User: Which surface of the chaperone modulatory protein CbpM, from Rhodobacterales, does this nanobody cover?

Target: MKPATVQTAVVVSLSLDELCRFCQADRNWIIDLVEHGVLEPEGASVQSWQFHSVSIARAKKARRLNRDLGVNTAGVALVLDLLAEREEMLRRLAVLGDG

Starting nanobody: QVQLVESGGGSVQAGGSLRLSCAASGSISDDSIMGWYRQAPGKQRELVAAIITIEEMQYADFVKGRFTISRDNAKNTVYLQMNSLKPEDTAVYYCKAEVFGDGTAGGIRNYWGQGTQVTVSS

Predicted starting complex, target first:
């Protein structure tokens, strides 16, 4: 489905090209992130992809890992998974601390 | 916590101009996405304009060059200059900030202002 005539009520969405510009990243690099499950755009094809808040945030994080540390896309997927696990563990610890 | 306070709304005759301001309290990074949305009675809230980076903006089709969004990071303020106003622009205008979390695996926080009324009479 193409939402060309419908404005989002709540959230900015970026096309693939817009996300590449936002992250200062190559098109194939962003596609690789999608293939690794790092990003989950809406849309049936690359040309119709729309990236929303969560994917935009993850793409920014992925780009920082790649640019600053040289982590490739497979490594980004692993690091982001580990960070998510760490956040969950910290959240569980905070609940136990509240007791 | 970030609080957004809109100002600059009011009543104006068709063809007139208004400048909306959205001042943010709290820490907002340069890479936050800031935008203006509006909601007319009986309609869904819709995007008016967003500033993605200082050099990259998105505008809804109905804007047609009449509005300009800008951002002053030193003042933590986003502006919407509205020119050639039409009665159909009558709505409550809301400021929104999408703030990307630090140290998280893709965290984002959304903040909304309380809204400012814009009324355009014929």
């Amino acid at each position: 489905m193409k939402p060309a005539t419908v404005q989002t009520a709540v959230v900015v969405s970026l096309s693939l090209d817009e996300l590449c510009r936002f992250c200062q990243a190559d098109r194939n690099w962003i596609i690789d992130l999608v293939e690794h499950g790092v990003l989950e755009p809406e849309g049936a094809s690359v040309q119709s992809w729309q990236f929303h808040s969560v994917s935009i945030a993850r793409a920014k994080k992925a780009r920082r890992l790649n640019r600053d540390l040289g982590v490739n896309t497979a490594g980004v997927a692993l690091v982001l998974d580990l960070l998510a696990e760490r956040e969950e563990m910290l959240r569980r610890l905070a609940v136990l601390g509240d007791g | 916590q970030v609080q957004l306070v809109e100002s600059g709304g009011g009543s104006v005759q068709a063809g007139g101009s208004l400048r909306l301001s959205c001042a943010a309290s709290g820490s907002i990074s340069d890479d936050s996405i800031m935008g203006w949305y509006r909601q007319a009675p009986g309609k869904q809230r819709e995007l008016v304009a967003a500033i993605i980076t200082i050099e990259e903006m998105q505008y809804a089709d109905f804007v047609k060059g009449r509005f300009t969004i800008s951002r002053d990071n030193a003042k933590n303020t986003v502006y919407l200059q509205m020119n050639s106003l039409k009665p159909e622009d009558t709505a409550v205008y809301y400021c929104k900030a999408e703030v990307f979390g630090d140290g998280t695996a893709g965290g984002i926080r959304n903040y909304w202002g309380q809204g400012t009324q814009v009324t355009v009479s014929s």

Reply: Mainly a helical surface around target F22, I56 and A57, edged by charged R21 and K60. All structures and binding effects here come from computed models, not measurements. Numbering is sequential along each chain, not by antibody convention.

User: Binder G106 in CDR3 grazes target A57 and R58. Does G106D make a better binder?

Reply: Yes, in the prediction, and it becomes the running best. Aspartate only brushes target V54, A57 and R58, but its negative charge may suit the arginine.

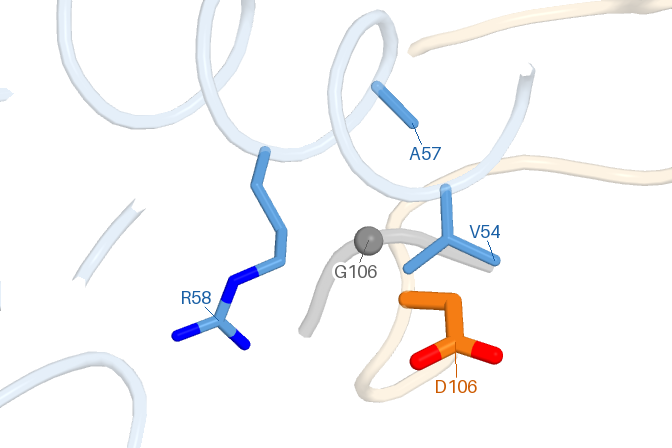
G106D, with the old residue gray, the new one orange, and target V54, A57 and R58 blue. In every panel, a dashed line is a polar contact in that particular model; the text goes by what most predictions agree on, which may be fewer bonds.

User: Binder F100 rests against target F22, I56, A57 and K60, while binder T104 and A105 make backbone hydrogen bonds with target K61 and E87, respectively. Do F100V, T104S and A105F weaken or strengthen association?

Reply: They are predicted to weaken it greatly. No reliable pose emerges. Valine may underfill the ring's space, though no substitution is isolated.

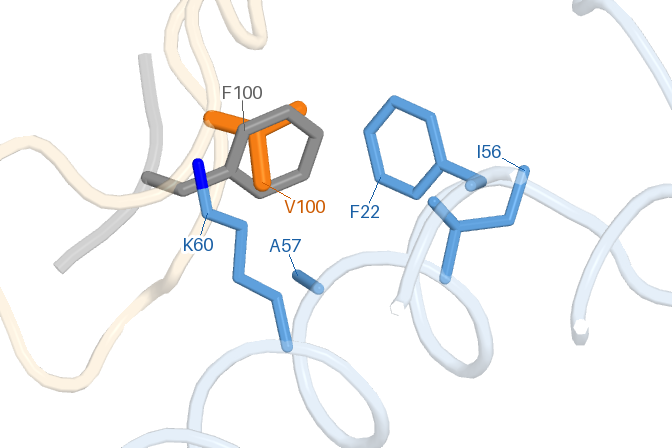
F100V beside target F22, I56, A57 and K60.

User: Binder I52 in CDR2 contacts target L14 and F22. I52R: keep or toss?

Reply: Toss; predicted binding worsens sharply. The nanobody finds no convincing placement, perhaps because a long, charged side chain suits this nonpolar patch poorly.

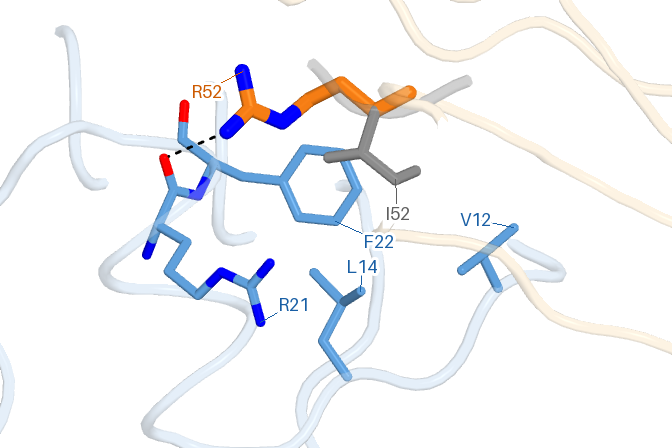
I52R beside target V12, L14, R21 and F22.

User: Binder I33 touches target F22; binder D102 and G107 skim target K61 and A57, respectively. Do I33V, D102E and G107Y improve binding?

Reply: No, predicted binding is far worse. Without a trustworthy pose, contacts cannot tell which substitution matters.

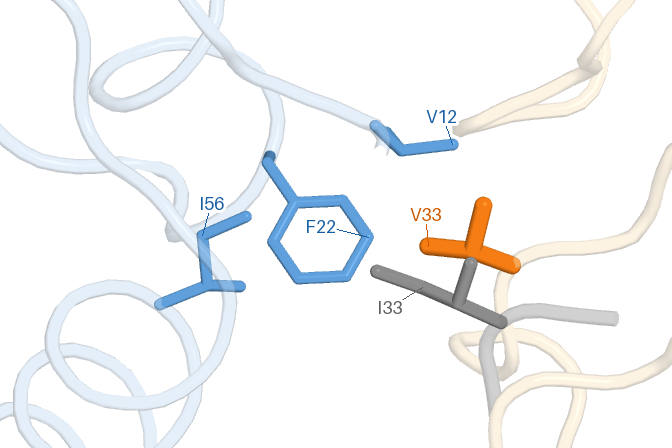
I33V beside target V12, F22 and I56.

User: What do K96W, F100L and I108Q do to association? Binder K96 grazes target V10, the F100 ring lies by target F22, and binder I108 covers target S53 and A57.

Reply: They weaken it greatly in the model, leaving the pose uncertain. Losing both an aromatic ring and a nonpolar isoleucine could loosen CDR3's hold on the helices.

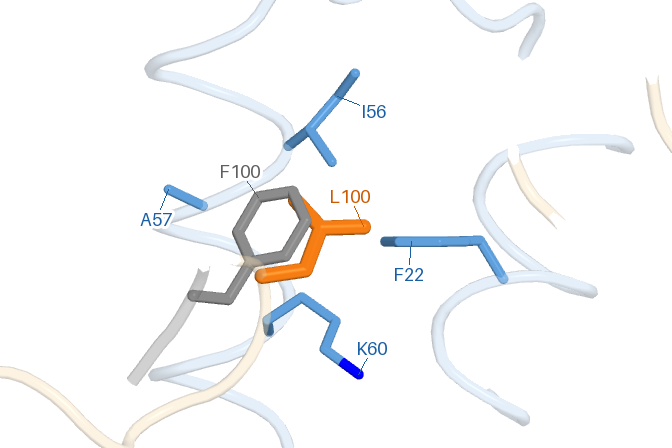
F100L laid onto the earlier pose, with target F22, I56, A57 and K60.

User: Binder M57 in CDR2 has no lasting target contact. Keep or toss M57I?

Reply: Keep; predicted binding improves, and it joins G106D in the running best. Isoleucine also lacks steady contact, so the benefit may be indirect. Binder D106 gains a salt bridge to target R58 and binder A105 reaches target L83, although binder I33 leaves target F22 and binder E56 nears the like-charged target E18.

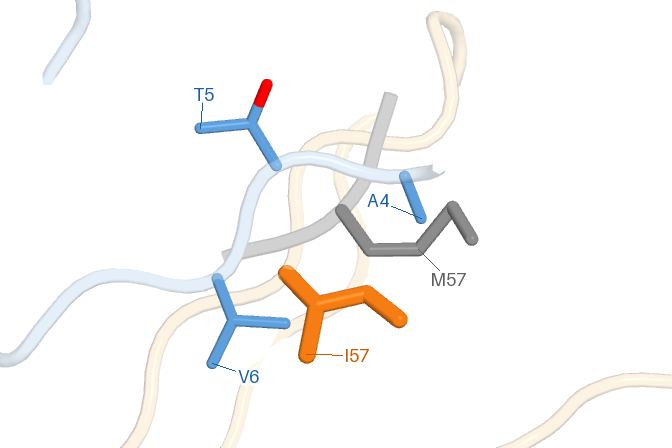
M57I with target A4, T5 and V6.

User: Binder E56 forms a salt bridge with target R21, binder E98 hydrogen-bonds to target S53, and binder F100 retains its helical contacts. Do E56Q, E98K and F100L make a better binder?

Reply: No, a much worse one by prediction, with no dependable pose. Charge removal, charge reversal and loss of the ring could each contribute.

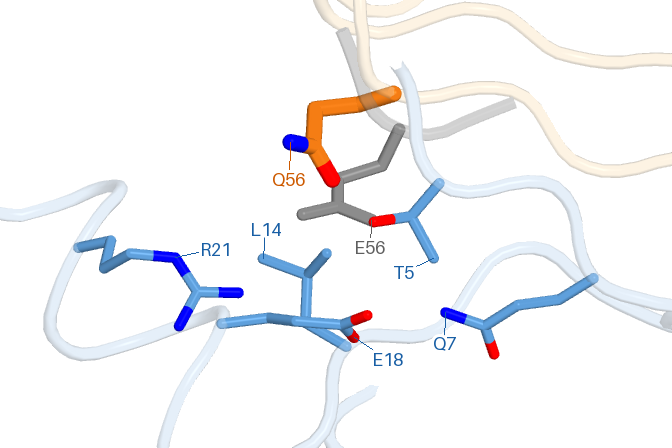
E56Q laid onto the earlier pose, with target L14, E18 and R21.

User: Do I54V, E56I and A105S weaken or strengthen association? Binder I54 has no steady partner, binder E56 lies by target E18 and R21, and binder A105 engages target K61, L83, A84 and E87.

Reply: They weaken the modelled association. Binder I56 meets target F22, giving up the salt bridge, while binder S105 only skims target K61 and E87. Losing alanine's packing and backbone hydrogen bonds may be costly, but the substitutions cannot be separated.

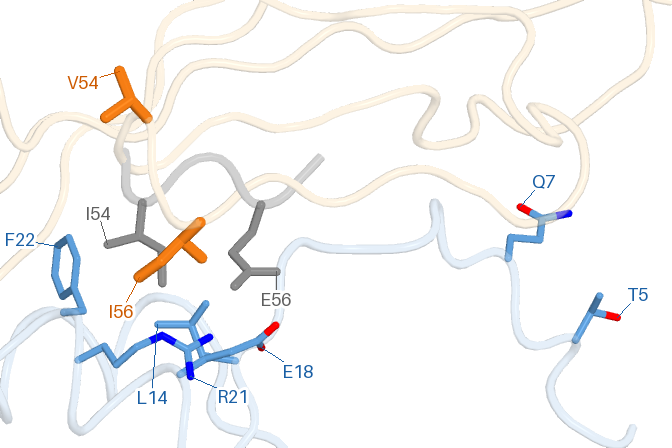
E56I and I54V with target L14, E18, R21 and F22.

User: At that same noncontacting binder position, is I54Y one to keep or toss?

Reply: Toss; computed binding worsens. Tyrosine finds no steady partner either, so contacts don't explain the loss.

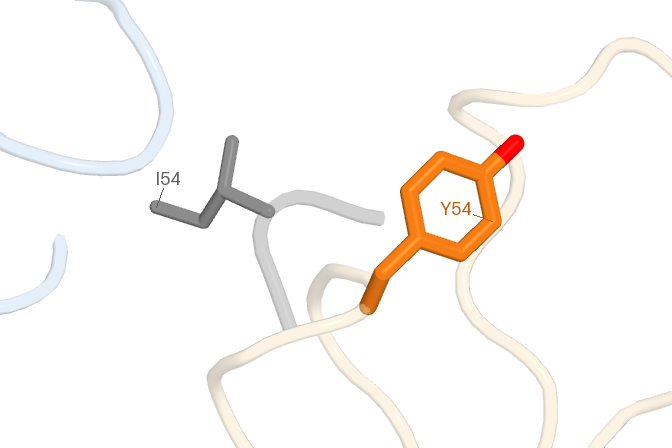
I54Y, with the old binder laid onto the new pose and no target residue close enough to draw.

User: Binder E55 lacks steady contact, binder G101 grazes target R64, and binder I108 covers target S53 and A57. Do E55Q, G101M and I108F improve the design?

Reply: No, it is predicted to bind worse. Glutamine remains unengaged, methionine brushes target K61, and phenylalanine adds target V54. The extra bulk may disturb CDR3, since binder D106 loses its salt bridge and binder A105 its hydrogen bond to target K61.

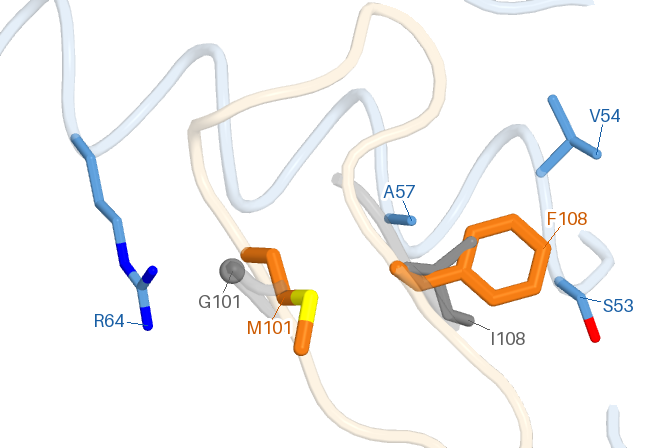
I108F and G101M with target S53, V54, A57 and R64.

User: Binder I33 in CDR1 now leans on target V12. Does I33P weaken or strengthen association?

Reply: It weakens predicted association severely, and no credible pose results. Proline restricts the backbone and lacks an amide hydrogen, so it might distort this segment.

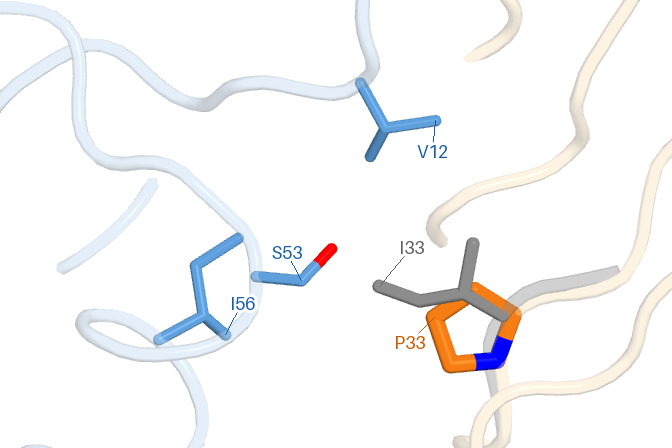
I33P laid onto the earlier pose, with target V12, S53 and I56.

User: Binder E56 pairs with target R21 but sits near target E18; binder G101 skims target R64, and binder R109 has no steady partner. E56I, G101V and R109E: keep or toss?

Reply: Keep; predicted binding improves greatly, and all three enter the running best. Binder I56 nestles against target L14 and E18, valine brushes target K61, and glutamate stays unengaged. Binder I57 and Q58 gain contacts with target A4 and Q7, respectively, though a few others lapse. Relieving charge repulsion may help, but E56I also appears in an earlier losing design, so it cannot take sole credit.

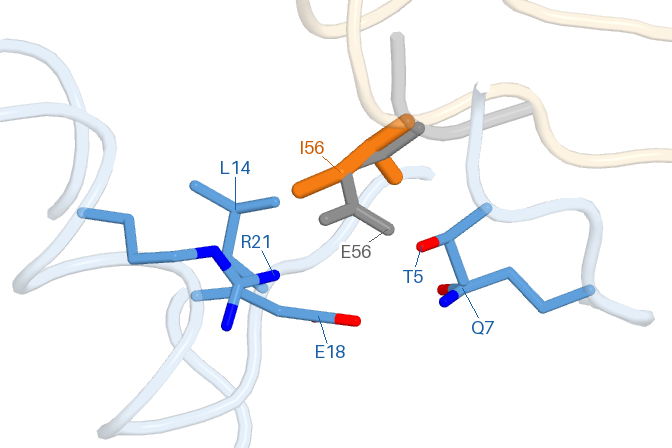
E56I beside target Q7, L14, E18 and R21.

User: Binder Y59 touches target V6 and pairs backbones with target Q7 and A9. Binder F100 sits on the helices, and binder D102 bonds to target K61 and R64. Do Y59S, F100W and D102E make a better binder?

Reply: No, a far worse one in the model. The pose shifts. Tryptophan keeps the ring's partners and glutamate keeps the salt bridge to target R64, but serine disengages and binder E55 loses its backbone pairing with target T5. Loosening along the target's strand is a plausible cause.

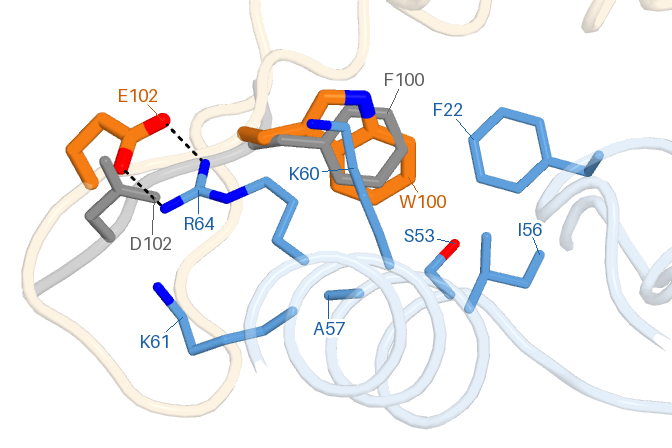
F100W and D102E with target F22, I56, K60, K61 and R64.

User: Binder T53 rests on target F22. Does T53M weaken or strengthen association?

Reply: It is expected to weaken it. Methionine still meets that ring, but binder E55 and I57 lose backbone hydrogen bonds with target T5. The longer side chain may push CDR2 out of alignment.

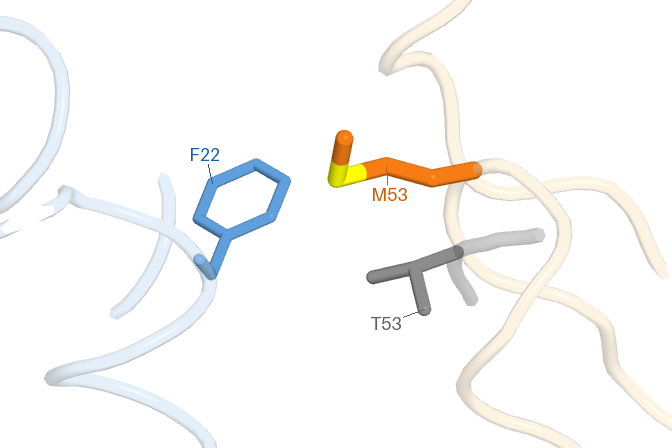
T53M beside target F22.

User: Binder I54 now just reaches target A4. Keep or toss I54L?

Reply: Either; predicted binding is about the same, so the running best stands. Leucine makes no steady contact, suggesting that light touch matters little.

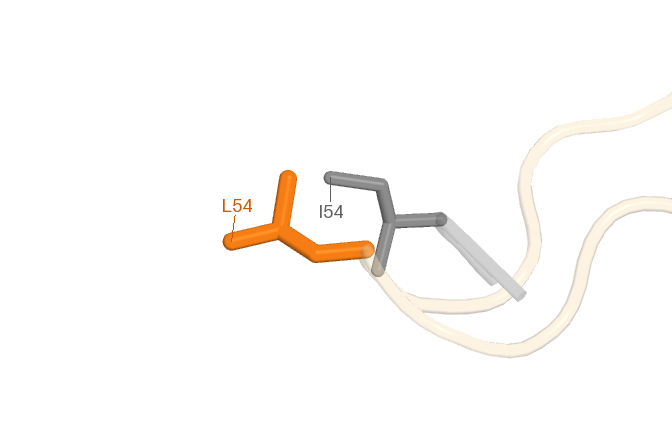
I54L, with no target residue close enough to draw.

User: Binder Y59 lies along target V6, Q7 and A9. Does Y59F improve binding?

Reply: No, predicted binding hardly differs, and tyrosine stays. Phenylalanine preserves the packing and backbone pairing, so the hydroxyl appears dispensable.

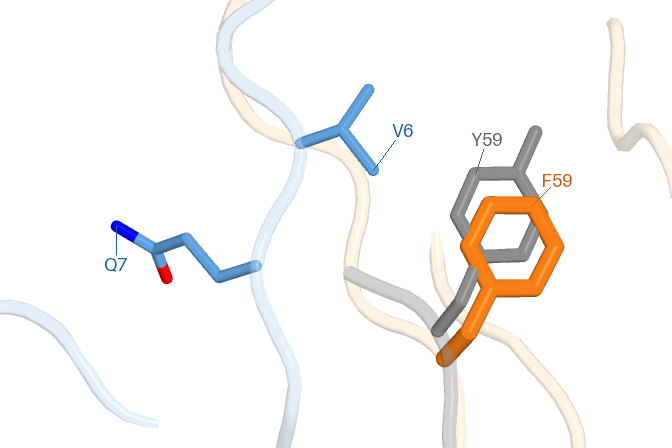
Y59F beside target V6 and Q7.

User: Binder I33 touches target V12, binder I52 touches target V12 and L14, and binder I108 covers target S53, V54 and A57. Do I33L, I52T and I108F weaken or strengthen association?

Reply: They weaken computed association greatly, leaving no reliable pose. These sites may prefer isoleucine's shape and nonpolar character, though the individual effects are unresolved.

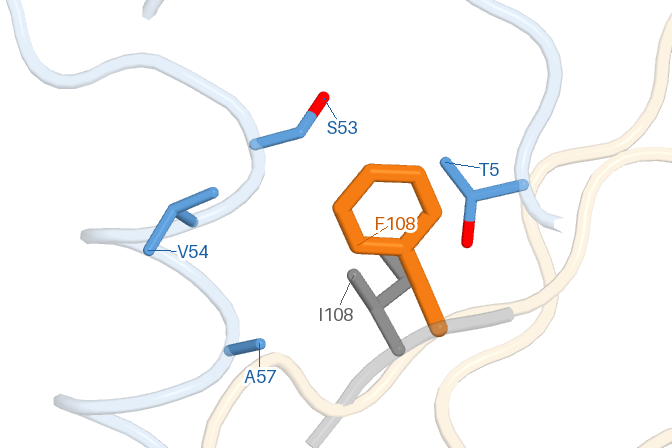
I108F with target T5, S53, V54 and A57.

User: Which design is best overall, and what does this target want?

Reply: The best carries E56I, M57I, G101V, G106D and R109E. It is predicted to bind far better than the start, with a confidently modelled interface.

Final nanobody: QVQLVESGGGSVQAGGSLRLSCAASGSISDDSIMGWYRQAPGKQRELVAAIITIEIIQYADFVKGRFTISRDNAKNTVYLQMNSLKPEDTAVYYCKAEVFVDGTADGIENYWGQGTQVTVSS

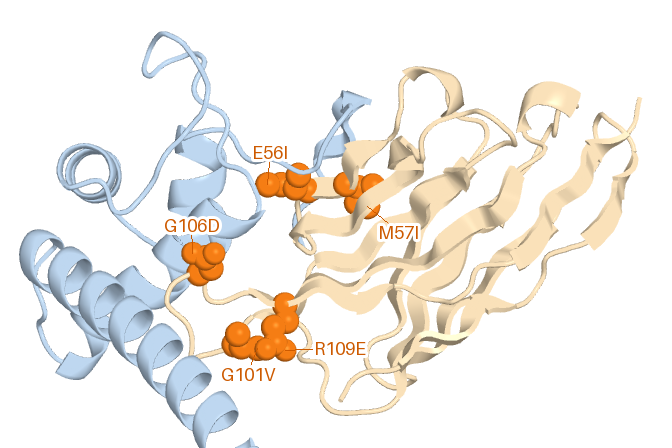
The final complex, with the target pale blue, the binder pale orange and substituted side chains as orange spheres.

The predictions favor a grip on both strand and helices. Binder E55, I57 and Y59 pair their backbones with the target strand at T5, Q7 and A9. Isoleucine is preferred to methionine at binder position 57, and tyrosine or phenylalanine serves at 59. Nonpolar binder I33, I52 and I56 cover the patch around target V12 and L14, while compact binder T53 meets target F22.

On the helices, the favored design keeps binder F100 aromatic, A105 small and I108 branched and nonpolar. Acidic binder D31, E55, D102 and D106 pair with target K60, R21, R64 and R58, respectively.

For the binder, the predictions argue against proline at 33, arginine at 52, methionine at 53 and tyrosine at 54. Every design replacing binder F100 or I108 also fares worse, though always alongside other substitutions, so retaining both is the cautious choice.